Designing a nanobody against TsaE

The target was TsaE from Coprothermobacter, a protein involved in making the tRNA modification threonylcarbamoyladenosine. Its site was a patch of helices and loops, with hydrophobic residues lying beside charged ones. All complex structures were computed, as were the effects on binding judged from them, and nothing was measured.

Target sequence: MIKACTPEETVEAGSTFATNLKKGDLVLLFGVLGAGKTTFIRGVARHLAPGAKVSSPSFNLLKIYNMPDGGHLYHLDFYRVSSIKELWDIRLEEFLEDGLVVVEWPGRFPDLLSLSHWKVIFKVLEDDCRCITFTKYS

Starting nanobody: QVQLQESGGGLVQAGGSLRLSCAASGNLSSFIALGWYRQAPGKEREFVAGIWGGETYYADSVKGRFTISRDNAKNTVYLQMNSLKPEDTAVYYCAAKESRTFTNYWGQGTQVTVSS

Folding the sequences together gives this model.
Amino acid sequence: MIKACTPEETVEAGSTFATNLKKGDLVLLFGVLGAGKTTFIRGVARHLAPGAKVSSPSFNLLKIYNMPDGGHLYHLDFYRVSSIKELWDIRLEEFLEDGLVVVEWPGRFPDLLSLSHWKVIFKVLEDDCRCITFTKYS
Amino acid sequence: QVQLQESGGGLVQAGGSLRLSCAASGNLSSFIALGWYRQAPGKEREFVAGIWGGETYYADSVKGRFTISRDNAKNTVYLQMNSLKPEDTAVYYCAAKESRTFTNYWGQGTQVTVSS
């Protein structure tokens, strides 16, 4: 559990969390719009994919960031999935063989929870701080 | 390990109708999306029709002419194709997207040929 009260503290939380990640890991991010999920992913990318320009892929279902050692950081956002054609391009098993996957709004596809994953929950607190909790499910 | 098998293709005159069937070896409820794609010679495989979230979706080129449906008891997906045009000539593939891993499964394809 981490309390983050500024965007930079959220980025730092993401960078620290990323030290626990390895190829094949799936990260599922839960929280309301504006809770800091994409800001946290900037922190993950700062550690794993330095130089990546992270933004929400909500207008594009998927963004892919290059990692220096090869492989990729796959950033999925299921907030606005409205096209079956876009859905068909998501091949999660292949992405996990190639690198790591972080998912915003995974609740649209609850069967994802049956896979091994990190569950990361963002709660917005009264003082604009965030409570970020981390649980690994095997 | 899901197997999909299409049937119902063939030769038909323009303006005619065909009904394609896709039998699945597994339970259809294990898929988040079911659909039909087609590939004409020298072209990329293109979306035709799909079922996702209880809703149906169609490519603009087939709206009003094609209807996708499913029968969960028979583990079968259908594509009813009406008012066929020569440009509908293609190999039609049944497709399914598995709900846990988002793995795509494809059938072997069935040829549809529409003569003018």
């Amino acid at each position: 559990m981490i309390k983050a009260c500024t965007p930079e503290e959220t980025v730092e939380a993401g960078s620290t969390f990323a030290t626990n990640l390895k190829k094949g890991d799936l990260v599922l991010l839960f929280g309301v719009l504006g809770a800091g999920k994409t800001t946290f992913i900037r922190g993950v990318a700062r550690h794993l994919a330095p130089g990546a320009k992270v933004s929400s892929p909500s207008f594009n279902l998927l963004k892919i960031y290059n990692m220096p050692d090869g492989g990729h950081l796959y950033h999925l956002d299921f907030y606005r999935v409205s096209s079956i054609k876009e859905l068909w391009d998501i091949r999660l098993e292949e992405f996990l063989e190639d690198g790591l996957v972080v998912v915003e709004w995974p609740g649209r596809f609850p069967d994802l929870l049956s896979l091994s994953h990190w569950k990361v929950i963002f709660k917005v607190l009264e003082d604009d701080c965030r409570c970020i909790t981390f649980t690994k499910y095997s | 390990q899901v197997q999909l098998q299409e049937s119902g293709g063939g030769l038909v005159q323009a303006g005619g109708s065909l009904r394609l069937s896709c039998a699945a070896s597994g339970n259809l409820s294990s898929f988040i999306a079911l659909g039909w794609y087609r590939q004409a010679p020298g072209k990329e495989r293109e979306f035709v029709a799909g079922i996702w979230g209880g809703e149906t979706y169609y490519a603009d080129s087939v709206k009003g002419r094609f209807t996708i449906s499913r029968d969960n008891a028979k583990n079968t997906v259908y594509l009813q194709m009406n008012s066929l045009k020569p440009e509908d000539t293609a190999v039609y593939y049944c497709a399914a997207k598995e709900s846990r891993t988002f793995t795509n499964y494809w059938g072997q394809g069935t040829q549809v040929t529409v003569s003018s």

Numbering runs sequentially along each chain, without an antibody scheme. At the start, the nanobody's CDR1, CDR2 and framework covered target Ile84, Leu87 and Trp88, while CDR3 reached toward target Glu93 and Asp111. Each step made replacements in the template, meaning the best nanobody so far, and was compared with it.

The first step, Tyr57Asn with Thr103Asp, lowered predicted affinity. Tyr57 in CDR2 had rested on target Ile84, whereas the smaller Asn found no steady partner. In CDR3, Thr103 had hydrogen-bonded to target Glu93, and Asp put a negative charge beside that acid, probably repelling it. The backbone bond from binder Thr101 to Glu93 also disappeared. The template was kept.

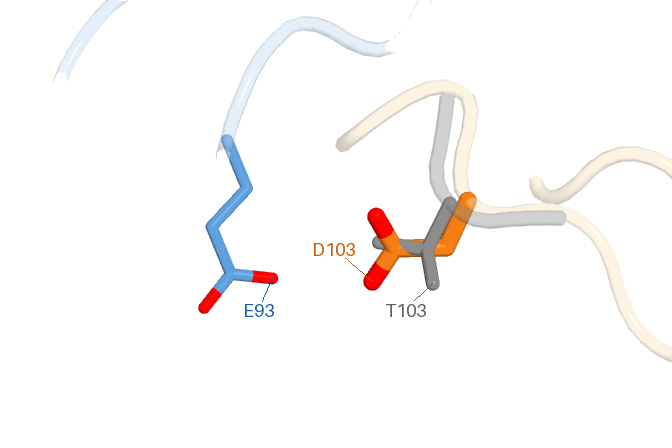
Thr103Asp near target Glu93, with the old side chain gray, the new one orange and target residues blue. Only one of the repeated predictions is pictured each time, with dashes for its possible hydrogen bonds; the description keeps to bonds found in a majority of the models.

With Ser99Arg, Thr101Val and Phe102Tyr, all in CDR3, predicted affinity was much lower. Arg99 formed a salt bridge with target Asp111, and Val101 added contacts with target Glu93 and Leu115, both seemingly helpful. However, Phe102 had nestled among target Phe78, Leu87, Ile90, Phe109 and Leu112, and Tyr retained only Ile90 and Phe109 while gaining Leu92. Its hydroxyl may have suited this oily pocket poorly. None was adopted.

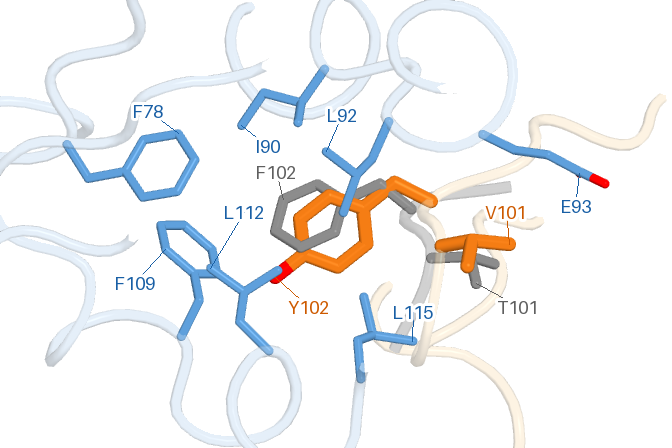
Phe102Tyr and Thr101Val with target Phe78, Ile90, Glu93, Phe109 and Leu115.

Leu34Pro, Gly50Arg and Asn104Phe came next, and predicted affinity fell sharply. No reliable pose emerged, so only the old contacts offered clues. Leu34 and Gly50 had hardly touched the target, but proline can disrupt a strand and arginine needs room. Phe104 could not repeat the Asn side chain's hydrogen bond to the backbone of target Trp88. The template stood.

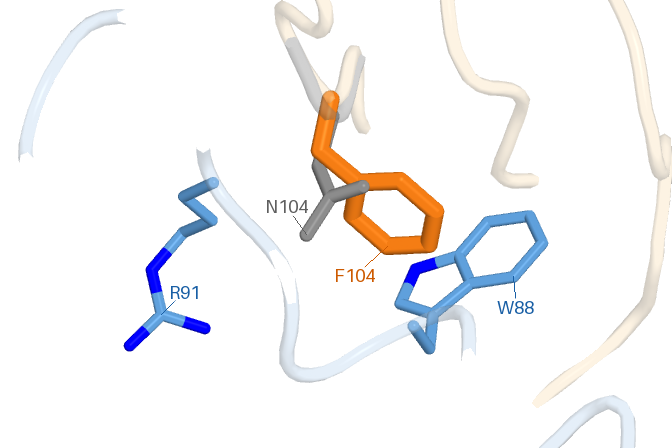
Asn104Phe overlaid on the template's pose, near target Trp88 and Arg91.

Ile32Leu, alone in CDR1, gave higher predicted affinity and became the template. Both side chains lay against target Leu87 and Phe109, so the contacts did not explain the gain. Leucine branches farther from the backbone and may simply have fitted better.

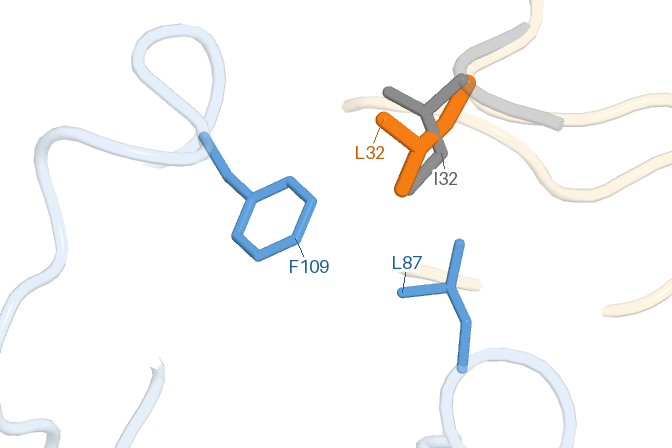
Ile32Leu beside target Leu87 and Phe109.

After Leu32Arg, Gly35Ser and Thr103Ser, predicted affinity was far lower, and the binder could not be placed reliably. Arg32 would bring charge to the hydrophobic spot on target Leu87 and Phe109, and Ser35 would add bulk near target Trp88. Ser103 retained a hydroxyl that might still bond to target Glu93, making it the less obvious suspect. All were dropped.

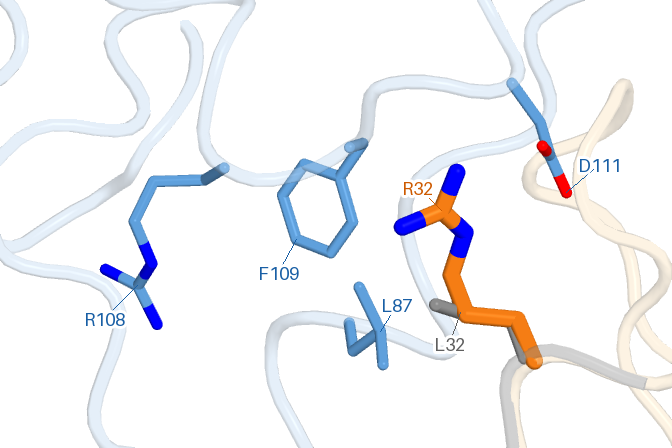
Leu32Arg superimposed on the template's pose, with target Leu87, Arg108 and Phe109.

Pairing Arg100Asn with Phe102Asp made predicted affinity much lower and left the pose uncertain. Arg100 had hydrogen-bonded to target Ser114 and leaned on Leu115. Phe102 had filled the hydrophobic pocket, where a small, charged aspartate would probably be costly to bury. The template remained.

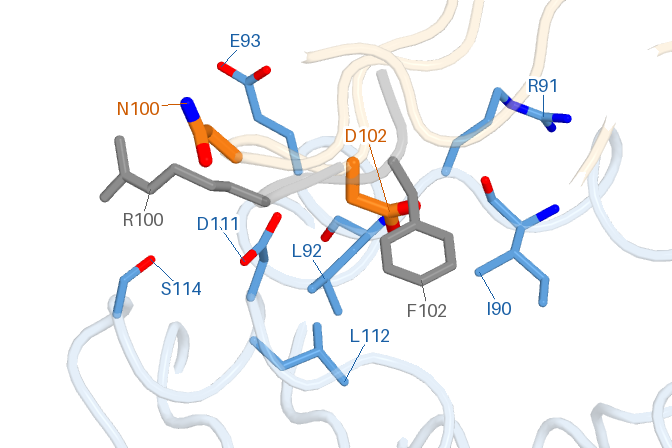
Phe102Asp and Arg100Asn laid onto the template's pose, near target Ile90, Leu112 and Ser114.

Trp52Arg and Asn104Asp sent predicted affinity far down, again without a dependable pose. Trp52 in CDR2 had spread across target Val81 through Ile84, plus Leu87 and Phe109, a largely nonpolar surface for a charged group to cover. Asp104 resembled Asn in shape but lacked its hydrogen-bond donor, which may have mattered at the target Trp88 backbone. Neither was retained.

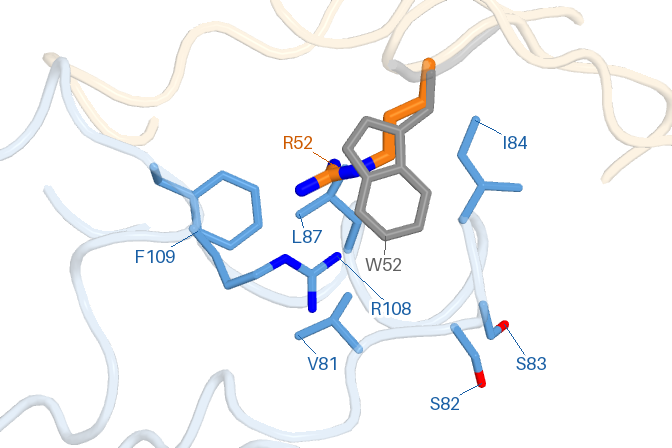
Trp52Arg overlaid on the template's pose, with target Val81, Ile84, Leu87 and Phe109.

For Leu32Phe, Arg100Lys and Asn104Tyr, predicted affinity was also far lower, with no trustworthy complex. The first two preserved hydrophobicity and charge, respectively, but changed shape, while Tyr put a large ring where Asn had bonded to target Trp88. Crowding was plausible, though the cause could not be separated. The template was unchanged.

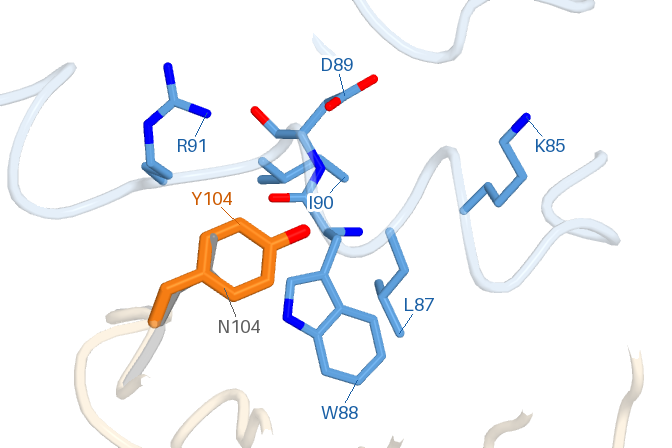
Asn104Tyr placed on the template's pose, near target Trp88, Asp89 and Arg91.

The next step combined Ile51Ser, Trp52Leu and Tyr57Glu in CDR2, and predicted affinity was higher. Position 51 remained marginal to the interface. Leu52 covered less than Trp had, keeping only target Ile84 and Leu87. Glu57 still touched Ile84 and added hydrogen bonds to the backbone of target Ile84 and Lys85. A carboxylate suits exposed backbone NH groups near the start of a helix, which may have outweighed the lost coverage. All three entered the template.

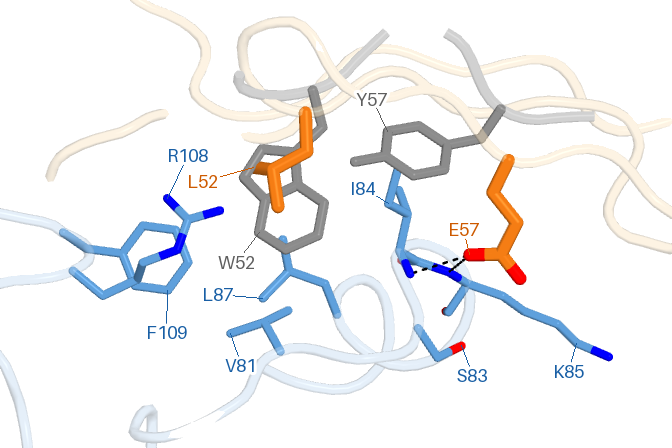
Trp52Leu and Tyr57Glu with target Ile84, Lys85 and Leu87.

Glu57Trp, Ala95Val and Arg100Val left predicted affinity about the same. Trp57 gave up the backbone bonds but stayed on target Ile84, and Val95 touched target Trp88 as Ala had. Val100 met target Asp111 and Leu115, which Arg only grazed in this template. Added nonpolar contact may have balanced the lost bonds. The template was retained.

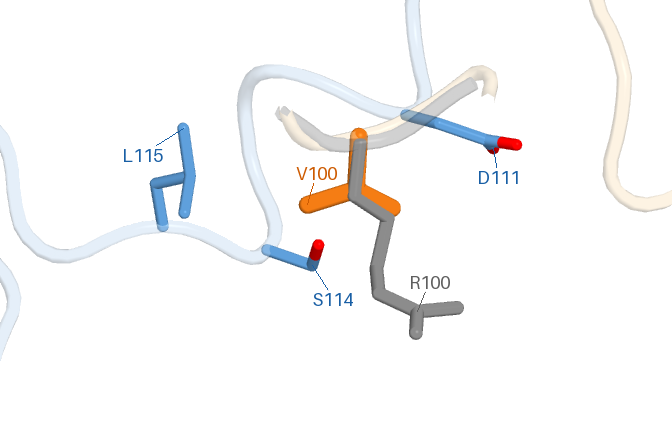
Arg100Val near target Asp111, Ser114 and Leu115.

Predicted affinity rose with Ser29Asn and Thr101Leu. Position 29 in CDR1 had no steady contact before or after. Leu101 preserved the backbone hydrogen bonds to target Leu92 and Glu93, while its longer side chain settled against Glu93 and Leu115. That extra packing was the likelier explanation, although it was not tested alone. Both were carried forward.

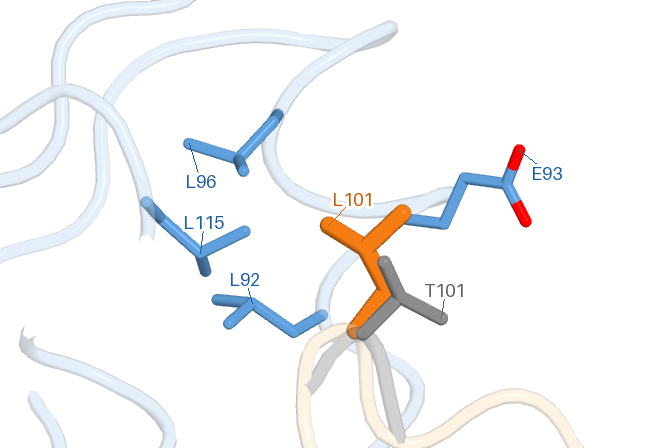
Thr101Leu with target Leu92, Glu93, Leu96 and Leu115.

Ala95Tyr with Arg100Thr yielded lower predicted affinity. Tyr95 reached target Ile84 as well as Trp88, while Thr100 touched target Asp111 and Leu115 but lacked the bond Arg now made to Ser114. Elsewhere, binder Leu32 left target Leu87, and binder Glu57 lost its bond to Lys85. The bulky ring may have shifted the binder. Both were discarded.

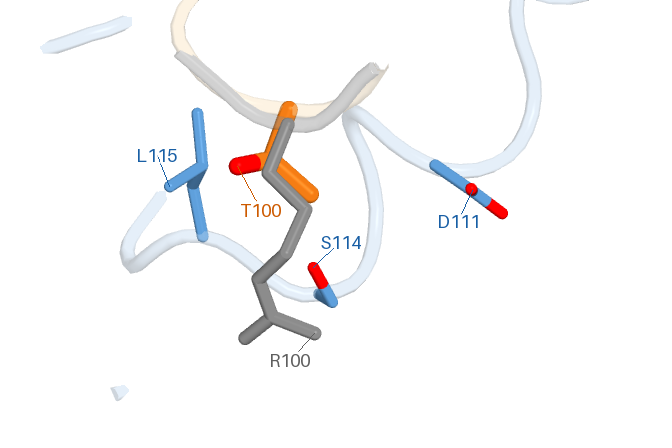
Arg100Thr beside target Asp111, Ser114 and Leu115.

Ala33Ile, Gly50Leu and Ser99Asn produced higher predicted affinity. Ala33 and Gly50 had scarcely reached the target in the template. Now Ile33 pressed against target Ile84, Leu87 and Trp88, and Leu50 against Ile84, Lys85 and Trp88, suggesting that they filled spare space along the helix. Asn99 kept the hydrogen bond Ser had made to target Asp111. This variant became the template.

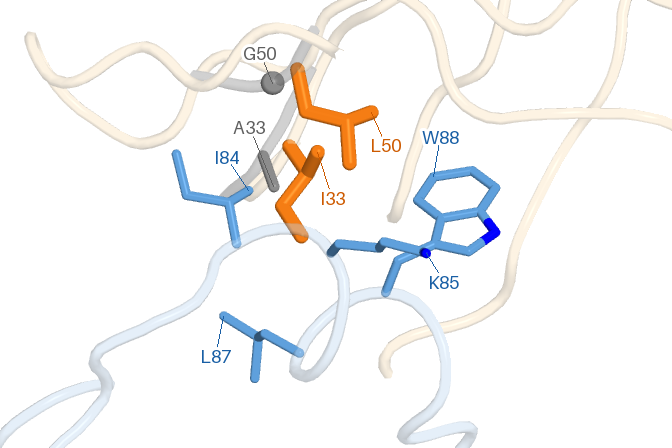
Ala33Ile and Gly50Leu against target Ile84, Lys85, Leu87 and Trp88.

With Glu57Lys, Leu101Thr and Asn104Glu, predicted affinity dropped steeply and no convincing pose remained. Lys57 could not accept hydrogen bonds from the target backbone as Glu had, and Thr101 offered less reach toward target Leu115. Glu104 removed the amide that had bonded to target Trp88. Any of these could have contributed, and none was kept.

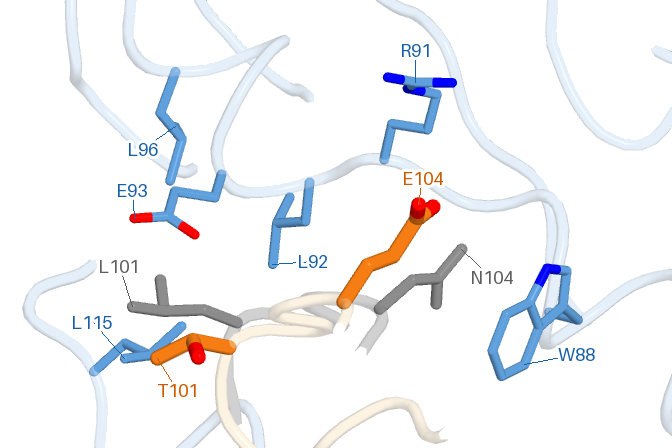
Leu101Thr and Asn104Glu overlaid on the template's pose, near target Trp88, Glu93 and Leu115.

Ile33Ala, Glu57Tyr and Leu101Thr restored three starting residues, and predicted affinity was much lower. Ala33 only brushed target Trp88, and Tyr57 made no steady contact. Thr101 held its backbone bonds but lost the packing on target Glu93 and Leu115. This supported the value of the three template residues as a group, and they stayed.

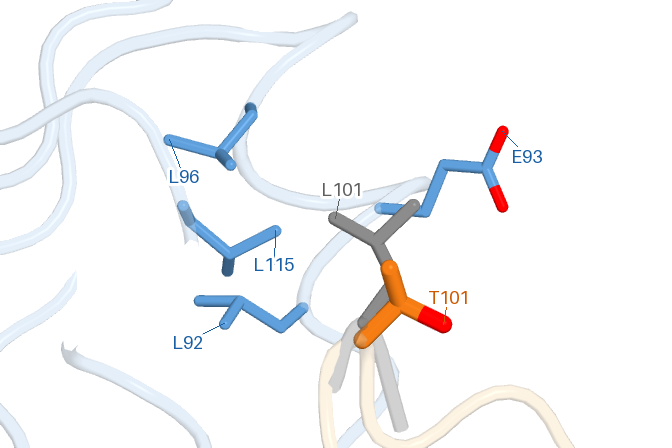
Leu101Thr with target Leu92, Glu93, Leu96 and Leu115.

The best design overall carried Ser29Asn, Ile32Leu, Ala33Ile, Gly50Leu, Ile51Ser, Trp52Leu, Tyr57Glu, Ser99Asn and Thr101Leu. Its predicted affinity was far higher than the starting nanobody's, and its interface was modelled with confidence.

Final nanobody: QVQLQESGGGLVQAGGSLRLSCAASGNLNSFLILGWYRQAPGKEREFVALSLGGETEYADSVKGRFTISRDNAKNTVYLQMNSLKPEDTAVYYCAAKENRLFTNYWGQGTQVTVSS

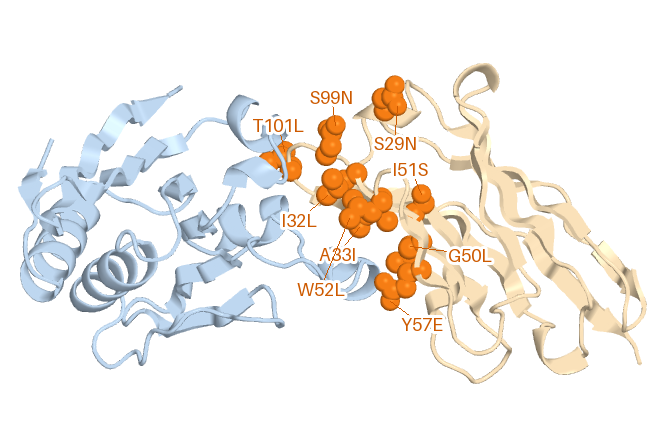
The final complex, with the target pale blue, the binder pale orange and side chains differing from the start as orange spheres.

Taken together, the predictions favored aliphatic side chains at binder positions 33, 50 and 52 around target Ile84, Leu87 and Trp88, with Leu32 on target Phe109. They favored binder Phe102 in the pocket of target Ile90, Leu92, Phe109 and Leu112, and binder Leu101 against target Leu115. Around this core, the preferred binder residues made hydrogen bonds: Glu57, Lys97 and Asn104 to the target backbone, Asn99 to Asp111 and Thr103 to Glu93. Binder positions 57 and 100 showed some tolerance. The changes to avoid were charge on the hydrophobic patches, an acid facing target Glu93, a large ring at binder position 95, and replacement of binder Phe102 or Asn104. Only Ile32Leu was tested alone, so the other preferences remained inferences from combined replacements.